Editing a minibinder against a clostridial LRAT family protein

The target is a lecithin retinol acyltransferase (LRAT) family protein from Clostridia, possibly just one domain of it. Its binding site spans several helices and the neighboring strands and loops, and the binder is a helical protein of 80 residues. The complexes described here are all computer models, so every outcome is a prediction rather than a measurement.

Target sequence: MKWVYRECQYGDIIRVKLGSVYHYGIFASEDEVIAFGLPPTAENLKNQQDIKVLATDIDVFSCGNMIETAQLTLNEKRKRQSPDKTVSAARARIGEGSYNLIHNNCEHFVNEIVFGKKISEQELEVRRKWMRFHENKEGL

Starting binder: GYEKLAKDFAEFVKAEPELSGESIFILAVRLGAENPSEKFIDLLVDVVYEAMKDNFSPKEEKEIKKVIKNIIKENIKKLQ

Folding the sequences together gives this model.
């Protein structure tokens, strides 16, 4: 997928960049952006035990930063849940919290809702990249 | 040792600019679970902090590192 600056539409995957990290959400309307947690500011990071799926307006989501919208490939468009199913699934999870910040982060939430991608698959991808990097440092 | 592994982790994070902050935390937790010494965990915290430090003022460094350390240690417990 690519990230573009376009008007947000119902069921879009959106993100905002805050410093060196991204915060992700599902757009339903300007008054309803569904995301896991709040943008990762210093204050929000300090209050981790309250991290849950939330619905906020788009201004709270963005924190005044530019919003990027996911532009899906044709293959990704075929694989994704429909906009209606995406928003319904996200709404159904409002209020769900996590004892494990890494296990239910905002990026994993969006990938699970939109593509049905399991958190275990996402963890394996990170570990594979690390293993390849580490092998290259050790040589052949 | 642990110092080389932490250095390799820091280099990996720099070599992978598309990594999310969450992916960096996942790897830190996994590496820490393999070697749960306080010294190694402090080195992992340093790597995670450096990846995120643009979000913070320098005055917040000690407090944010303490938060990062608590996150890593809590998640290591959940793997065991």
């Amino acid at each position: 997928m690519k990230w573009v600056y376009r008007e947000c539409q119902y069921g879009d995957i959106i993100r905002v960049k805050l410093g060196s990290v991204y915060h992700y959400g599902i757009f339903a309307s300007e008054d309803e952006v569904i995301a896991f947690g709040l943008p990762p500011t210093a204050e929000n990071l300090k209050n981790q035990q309250d991290i849950k799926v939330l619905a906020t307006d788009i201004d709270v989501f963005s924190c005044g930063n530019m919003i990027e919208t996911a532009q899906l490939t044709l293959n990704e468009k075929r694989k994704r849940q429909s906009p209606d199913k995406t928003v319904s699934a996200a709404r159904a999870r409002i209020g769900e919290g996590s004892y494990n910040l890494i296990h239910n982060n905002c990026e994993h939430f969006v990938n699970e809702i939109v593509f049905g991608k399991k958190i275990s698959e996402q963890e394996l991808e990170v570990r594979r990249k690390w293993m390849r990097f580490h092998e290259n440092k050790e040589g052949l | 040792g642990y110092e080389k592994l932490a250095k390799d982790f820091a280099e990996f994070v720099k070599a992978e600019p598309e990594l999310s902050g969450e992916s960096i935390f996942i790897l830190a937790v996994r590496l820490g679970a393999e070697n749960p010494s306080e010294k190694f965990i402090d080195l992992l915290v340093d790597v995670v902090y450096e990846a995120m430090k643009d979000n913070f003022s320098p005055k917040e460094e000690k407090e944010i590192k303490k938060v990062i350390k608590n996150i890593i240690k809590e998640n290591i417990k959940k793997l065991q």

Each candidate adds edits to the working design, the best binder up to that point, and is compared with it. Edits always refer to the binder.

1. Predicted binding strength for the E18D/E22Q variant is higher than for the starting design. In the binder's first loop, E18 has no lasting partner, while D18 forms a salt bridge with target R15 and a backbone hydrogen bond with target Y24. On helix 2, Q22 keeps the glutamate's contacts with target N105 and C106, adds L101, and hydrogen bonds to the backbone of F36 and C106. An amide can donate hydrogen bonds where a carboxylate cannot, which may suit this spot, though either edit could be responsible. Both enter the working design.

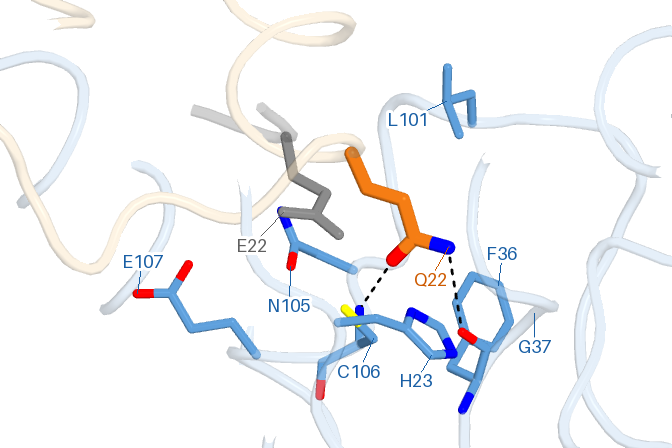
E22Q with target F36, L101, N105 and C106, showing the old side chain in gray, the new one in orange and the target's residues in blue. Throughout, dashed lines are the polar contacts of just the one model drawn; a bond that most other predictions lack is treated as absent in the text.

2. Assuming the binder acquires D8M/I71N, the complex is expected to be less stable. D8, on helix 1, lies against target W130 and K137 and hydrogen bonds to H134, while I71, on helix 4, meets target Q48. The variant has no reliable placement, so its new contacts are unknown. Losing a polar partner at one position or a hydrophobic side chain at the other could matter.

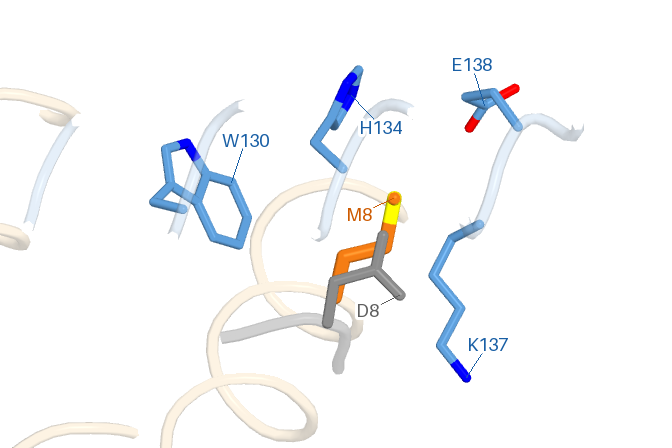
D8M with target W130, H134, K137 and E138.

3. In the event of E16Q/P17V/I24Y/A51F, predicted affinity decreases. Neutralizing loop residue 16 removes a salt bridge with target K129, and V17, like the proline, only grazes target Y22. Y24 on helix 2 keeps its contact with target V21, and F51 on helix 3 adds one with target S20. Elsewhere, binder G21 and Q22 lose hydrogen bonds to the target's backbone, suggesting that the bulkier rings disturb the fit nearby.

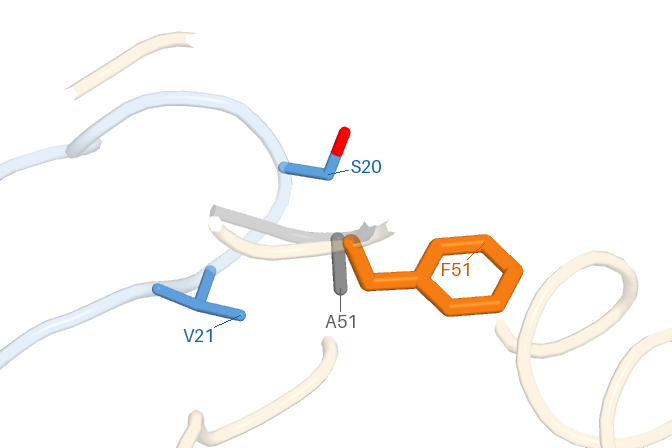
A51F with target S20 and V21.

4. Computed affinity after S23P/F56R stands far below that of the working design, with no trustworthy binding position. S23, on helix 2, hydrogen bonds to target N105 and E107, and F56, in the loop after helix 3, covers target T41, A42 and L45. Proline may distort the helix, and arginine brings a charge to a largely nonpolar patch.

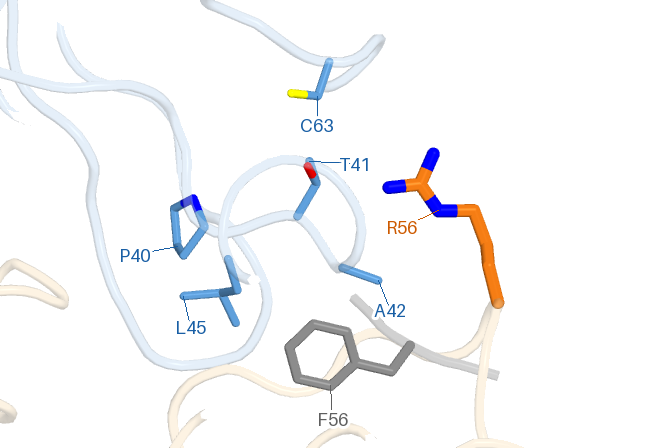
F56R laid onto the earlier design's pose, with target P40, T41, A42 and L45.

5. F12A/M52K is predicted to make a much looser binder, one that cannot be placed with confidence. F12 on helix 1 rests against target K129, W130 and F133, and M52 on helix 3 against target V21 and P40. Shrinking the first and charging the second plausibly undermines hydrophobic contact in separate parts of the site.

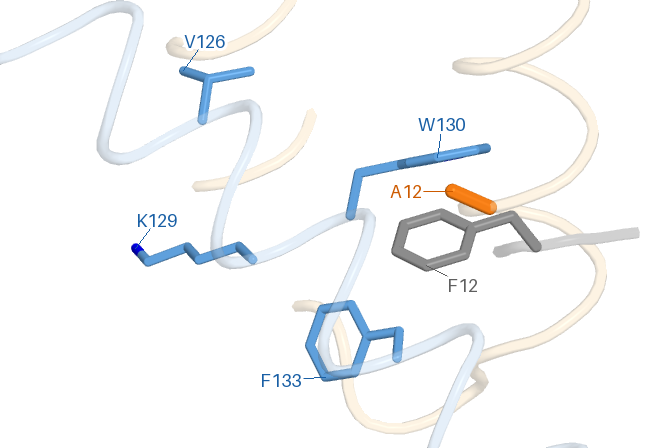
F12A with target K129, W130 and F133.

6. F56Y is worth a look, because it impairs modeled binding. Tyrosine keeps the ring's contacts with target T41, A42 and L45 and adds a hydrogen bond to the backbone of P40. However, binder L5, E16 and N55 lose their links to target H134, K129 and G19, respectively. In this setting the new bond apparently fails to cover those losses, and F56 stays.

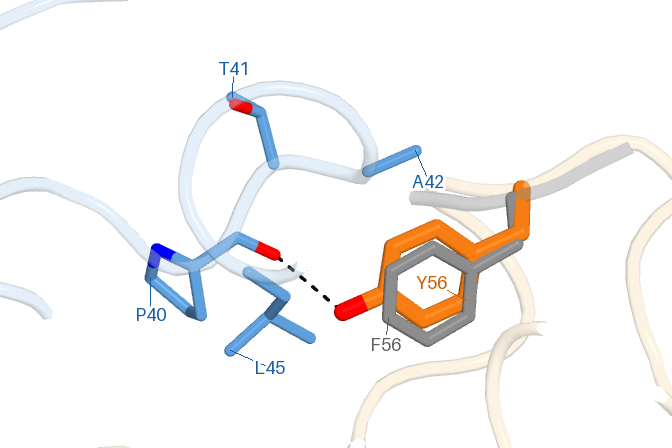
F56Y with target P40, T41, A42 and L45.

7. Binding strength for the L27S/R30M variant is predicted to exceed that of the working design. Both edits lie on helix 2. S27 gives up the leucine's contacts with target V126 and W130. R30 pairs with target E123 but also sits near the positive R127, whereas M30 settles against target I102. Relieving that repulsion and adding nonpolar contact may outweigh the lost salt bridge. Binder I26 also gains target F36, and binder D54 a hydrogen bond to target S20. Both edits are kept.

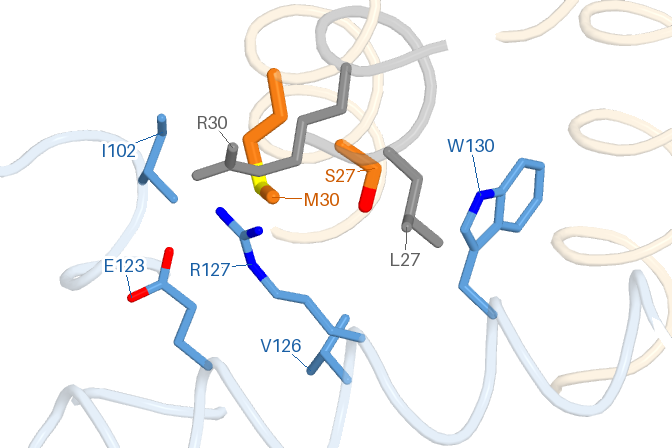
R30M and L27S with target I102, E123, V126, R127 and W130.

8. Assuming the binder acquires N55G, the modeled complex is less stable. N55, on helix 3, touches target L18 and hydrogen bonds to the backbone of L18, G19 and P40. Glycine has no side chain to do this and makes no lasting contact. As a lone edit, it points to the asparagine as a useful anchor.

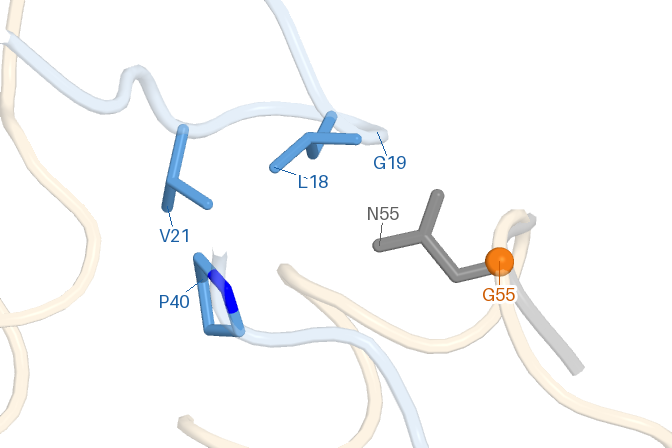
N55G with target L18, G19, V21 and P40.

9. In the event of E16S, affinity is expected to stay about the same. This loop glutamate lost its salt bridge with target K129 in candidate 7, and serine finds no regular partner either. Binder F12 slips off target W130 at little apparent cost. The working design keeps E16.

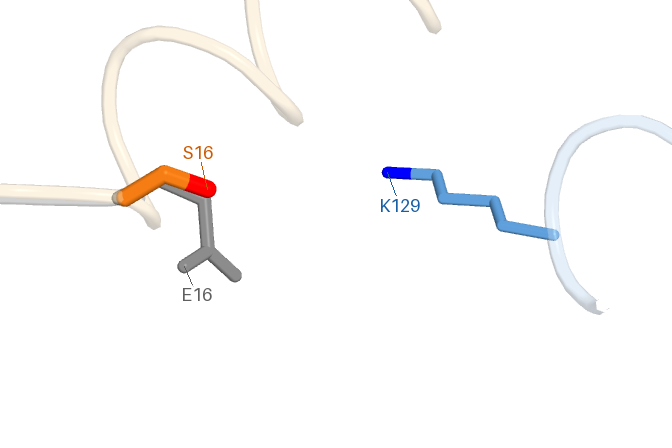
E16S with target K129.

10. Predicted affinity after L19R/S20F/F25V/L79F stands far below that of the working design, and the binder's placement becomes uncertain. In the first loop, L19 pairs its backbone with target Y22 and S20 sits against target Y24. F25 on helix 2 touches target L45, while L79 on helix 4 has no regular partner. Crowding the loop or shrinking F25 could explain the drop, but neither is tested alone.

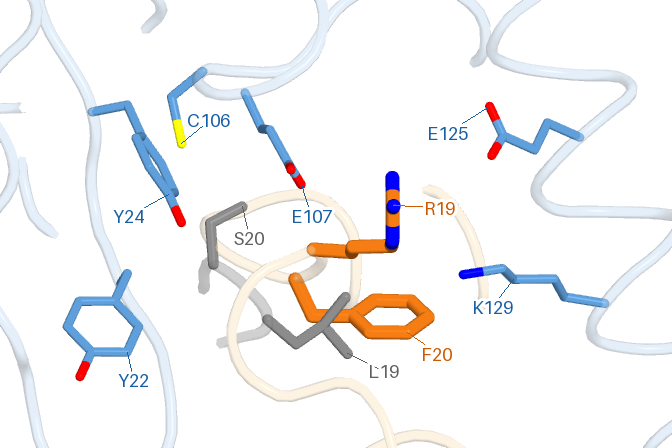
L19R and S20F with target Y22, Y24, C106 and E107.

11. I26P/D54N/I71M/L79A makes the binder much looser in the prediction. I26 lies against target F36, L101 and N105, while P26 reaches only I102. N54 loses the hydrogen bond to target S20, M71 trades target L45 and Q49 for I102, and A79 stays out of contact. The binder shifts, breaking its backbone bonds with target Y22 and Y24. Proline within helix 2 is a plausible cause, though it shares suspicion with the other edits.

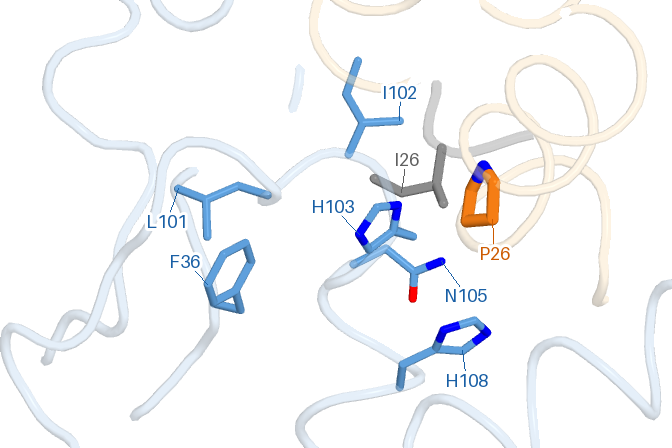
I26P with target F36, L101, I102 and N105.

12. E11S/A51H is worth a look, because it weakens predicted binding. On helix 1, S11 touches target F133 where the glutamate has no steady partner. On helix 3, H51 only brushes target S20 and V21, as the alanine does. Binder I26 loses target F36, but the contacts at the edited positions do not explain the decline.

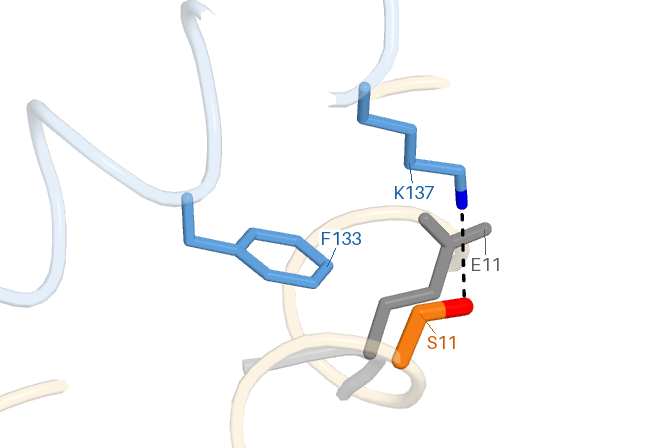
E11S with target F133 and K137.

13. Computed binding strength for the G21A variant is far higher than for the working design. At the start of helix 2, alanine preserves the glycine's backbone hydrogen bond with target Y22 and sets a methyl group against target V21 and P40. The binder shifts, bringing its L19 against target V21 and giving its Q22 a hydrogen bond to target H23. The methyl probably fills a small nonpolar gap, and alanine also favors a helix more than glycine does. G21A joins the working design.

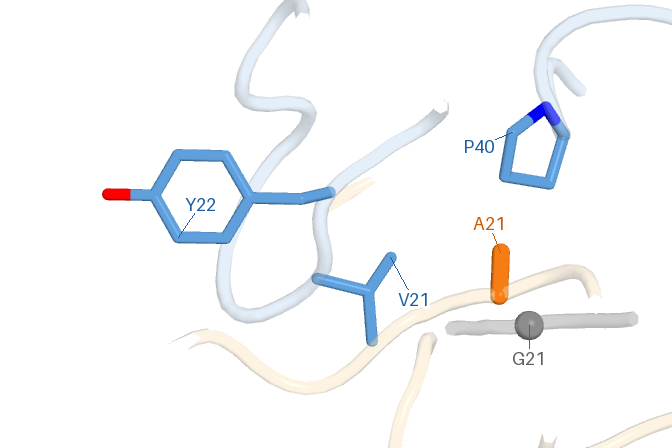
G21A with target V21, Y22 and P40.

14. Assuming the binder acquires A21L/E34M, the complex is predicted to be much less stable, with no dependable arrangement. Leucine may overfill the space by target V21 and P40 and push apart the backbone pairing with target Y22. E34, further along helix 2, touches target H134, so its replacement could also contribute.

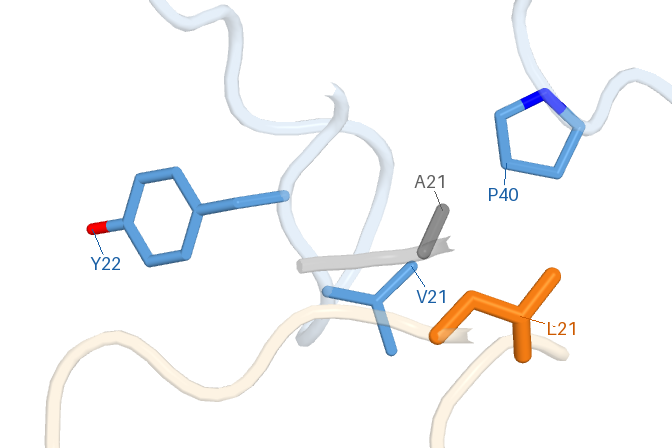
A21L with target V21, Y22 and P40.

15. In the event of I26T/M30F/I68V/K78L, modeled affinity falls sharply. T26 swaps nonpolar contacts with target F36, L101 and I102 for a hydrogen bond to the L101 backbone, and F30 only skims target I102 and R127. On helix 4, V68 loses a faint contact with target L45, while L78 abandons a salt bridge with target D50 for N100 and I102. The binder moves and its first loop loses contacts, suggesting that the new interactions are poor substitutes.

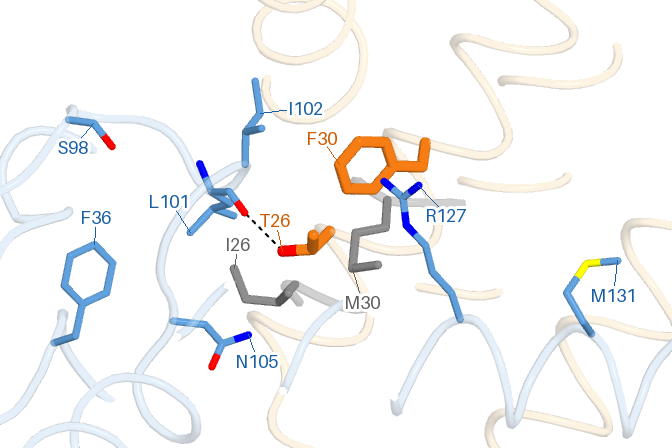
I26T and M30F with target F36, L101, I102 and R127.

16. Expected affinity after F56Y/K59E/V67A/I72L stands above that of the working design. Y56 keeps target A42 and L45, adds T41 and hydrogen bonds to the P40 backbone. On helix 4, A67 retains the valine's contacts with target L45 and K46, while positions 59 and 72 have no steady partners before or after. Binder E74 gains target Q49. Since F56Y alone fares worse in candidate 6, its companions or the edits adopted since may make the difference. All four edits are carried forward.

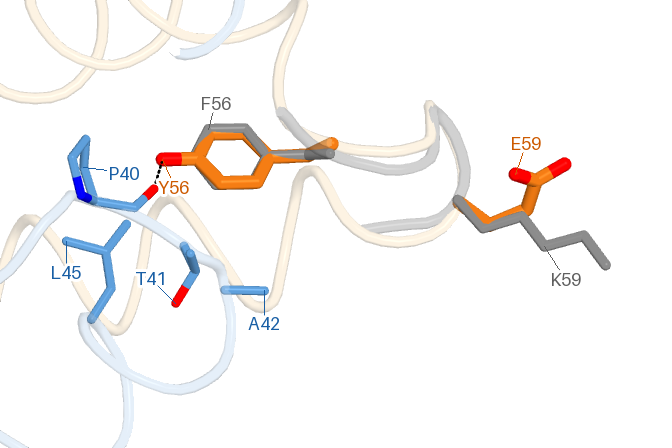
F56Y and K59E with target P40, T41, A42 and L45.

17. S20V/D54S is expected to make a far looser binder, and no convincing binding position emerges. Binder S20 sits against target Y24, while binder D54 touches target G19 and hydrogen bonds to target S20. A branched valine may crowd the loop, and serine may be too short to replace the aspartate. Candidates 10 and 11 also change one of these positions each and fare badly, again alongside other edits.

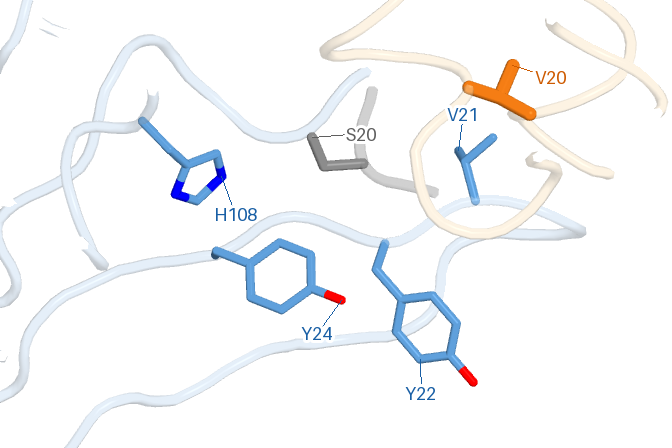
S20V laid onto the earlier design's pose, with target V21, Y22, Y24 and H108.

18. P17Q/S23R is worth a look, because it leaves predicted binding about where it was. Loop position 17 has no regular partner either way. S23 only brushes target H108, whereas R23 forms a salt bridge with target E107. Meanwhile, binder N55 exchanges hydrogen bonds to the target backbone at L18 and G19 for one at P40. Gains and losses may cancel, and neither edit is kept.

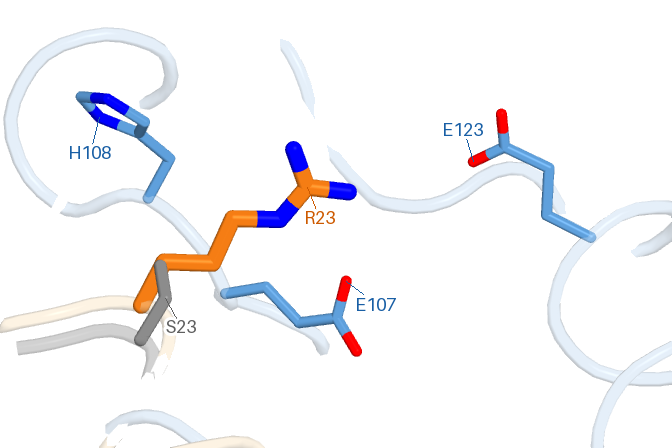
S23R with target E107, H108 and E123.

19. Modeled binding strength for the F25I/I71H variant is far lower than for the working design. Binder F25 and I71 both lie against target L45 and I51, with I71 also touching Q49. I25 makes no lasting contact, and H71 meets only target Q48. The binder shifts, and its Q22 loses hydrogen bonds to target H23 and Y24. Together, the edits seem to dismantle a shared hydrophobic cluster.

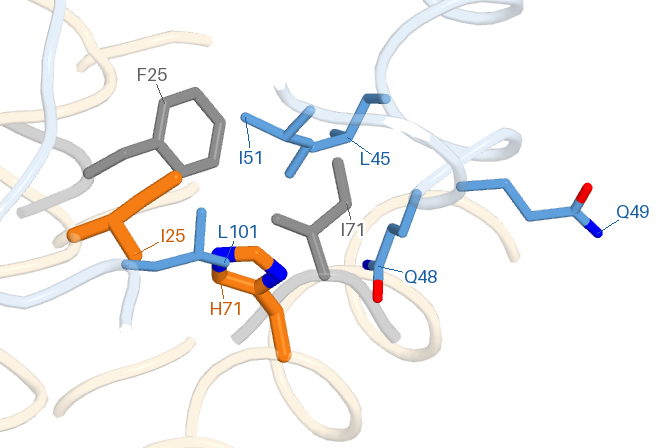
I71H and F25I with target L45, Q48, Q49 and I51.

The best design overall is candidate 16, carrying E18D/G21A/E22Q/L27S/R30M/F56Y/K59E/V67A/I72L. It has a confidently modeled interface and is predicted to bind far better than the starting design.

Final binder: GYEKLAKDFAEFVKAEPDLSAQSIFISAVMLGAENPSEKFIDLLVDVVYEAMKDNYSPEEEKEIKKAIKNILKENIKKLQ

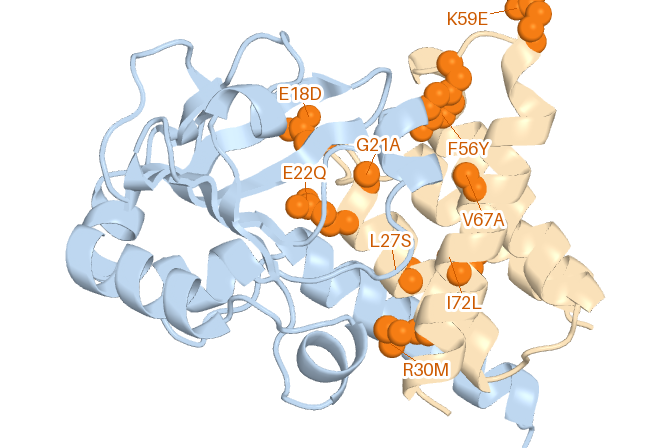
The whole final complex, with the target in pale blue, the binder in pale orange and the side chains that differ from the start as orange spheres.

The predictions favor a binder that fits closely along the target's Y22 and Y24, using backbone hydrogen bonds from binder positions 18, 19 and 21. Position 21 gives the clearest lesson: alanine against target V21 and P40 does far better than glycine. Around it, the favored design has aspartate at 18 for target R15, a small serine at 20, and glutamine at 22 for target H23 and the nearby backbone. Binder D54 and N55 hold the target's stretch from L18 to S20, with N55 supported by an edit of its own.

The models also favor nonpolar side chains over the target's hydrophobic patches, though this evidence comes mostly from grouped edits. Binder F25 and I71 cover target L45 and I51, binder I26 and M30 meet target I102, and binder M52 lies on target V21 and P40. An aromatic ring at 56 covers target A42 and L45, with the choice of phenylalanine or tyrosine depending on context. Helix 1 supplies nonpolar contacts with target K129, W130 and F133, and binder E63 and K78 pair with target K46 and D50.

The predictions count against candidates with proline in helix 2, larger residues at binder positions 20, 21 or 51, or polar replacements at 26, 52 or 71. Positions 16, 17 and 23 tolerate some change, but a new salt bridge or hydrogen bond is no guarantee of a predicted gain when established contacts loosen elsewhere.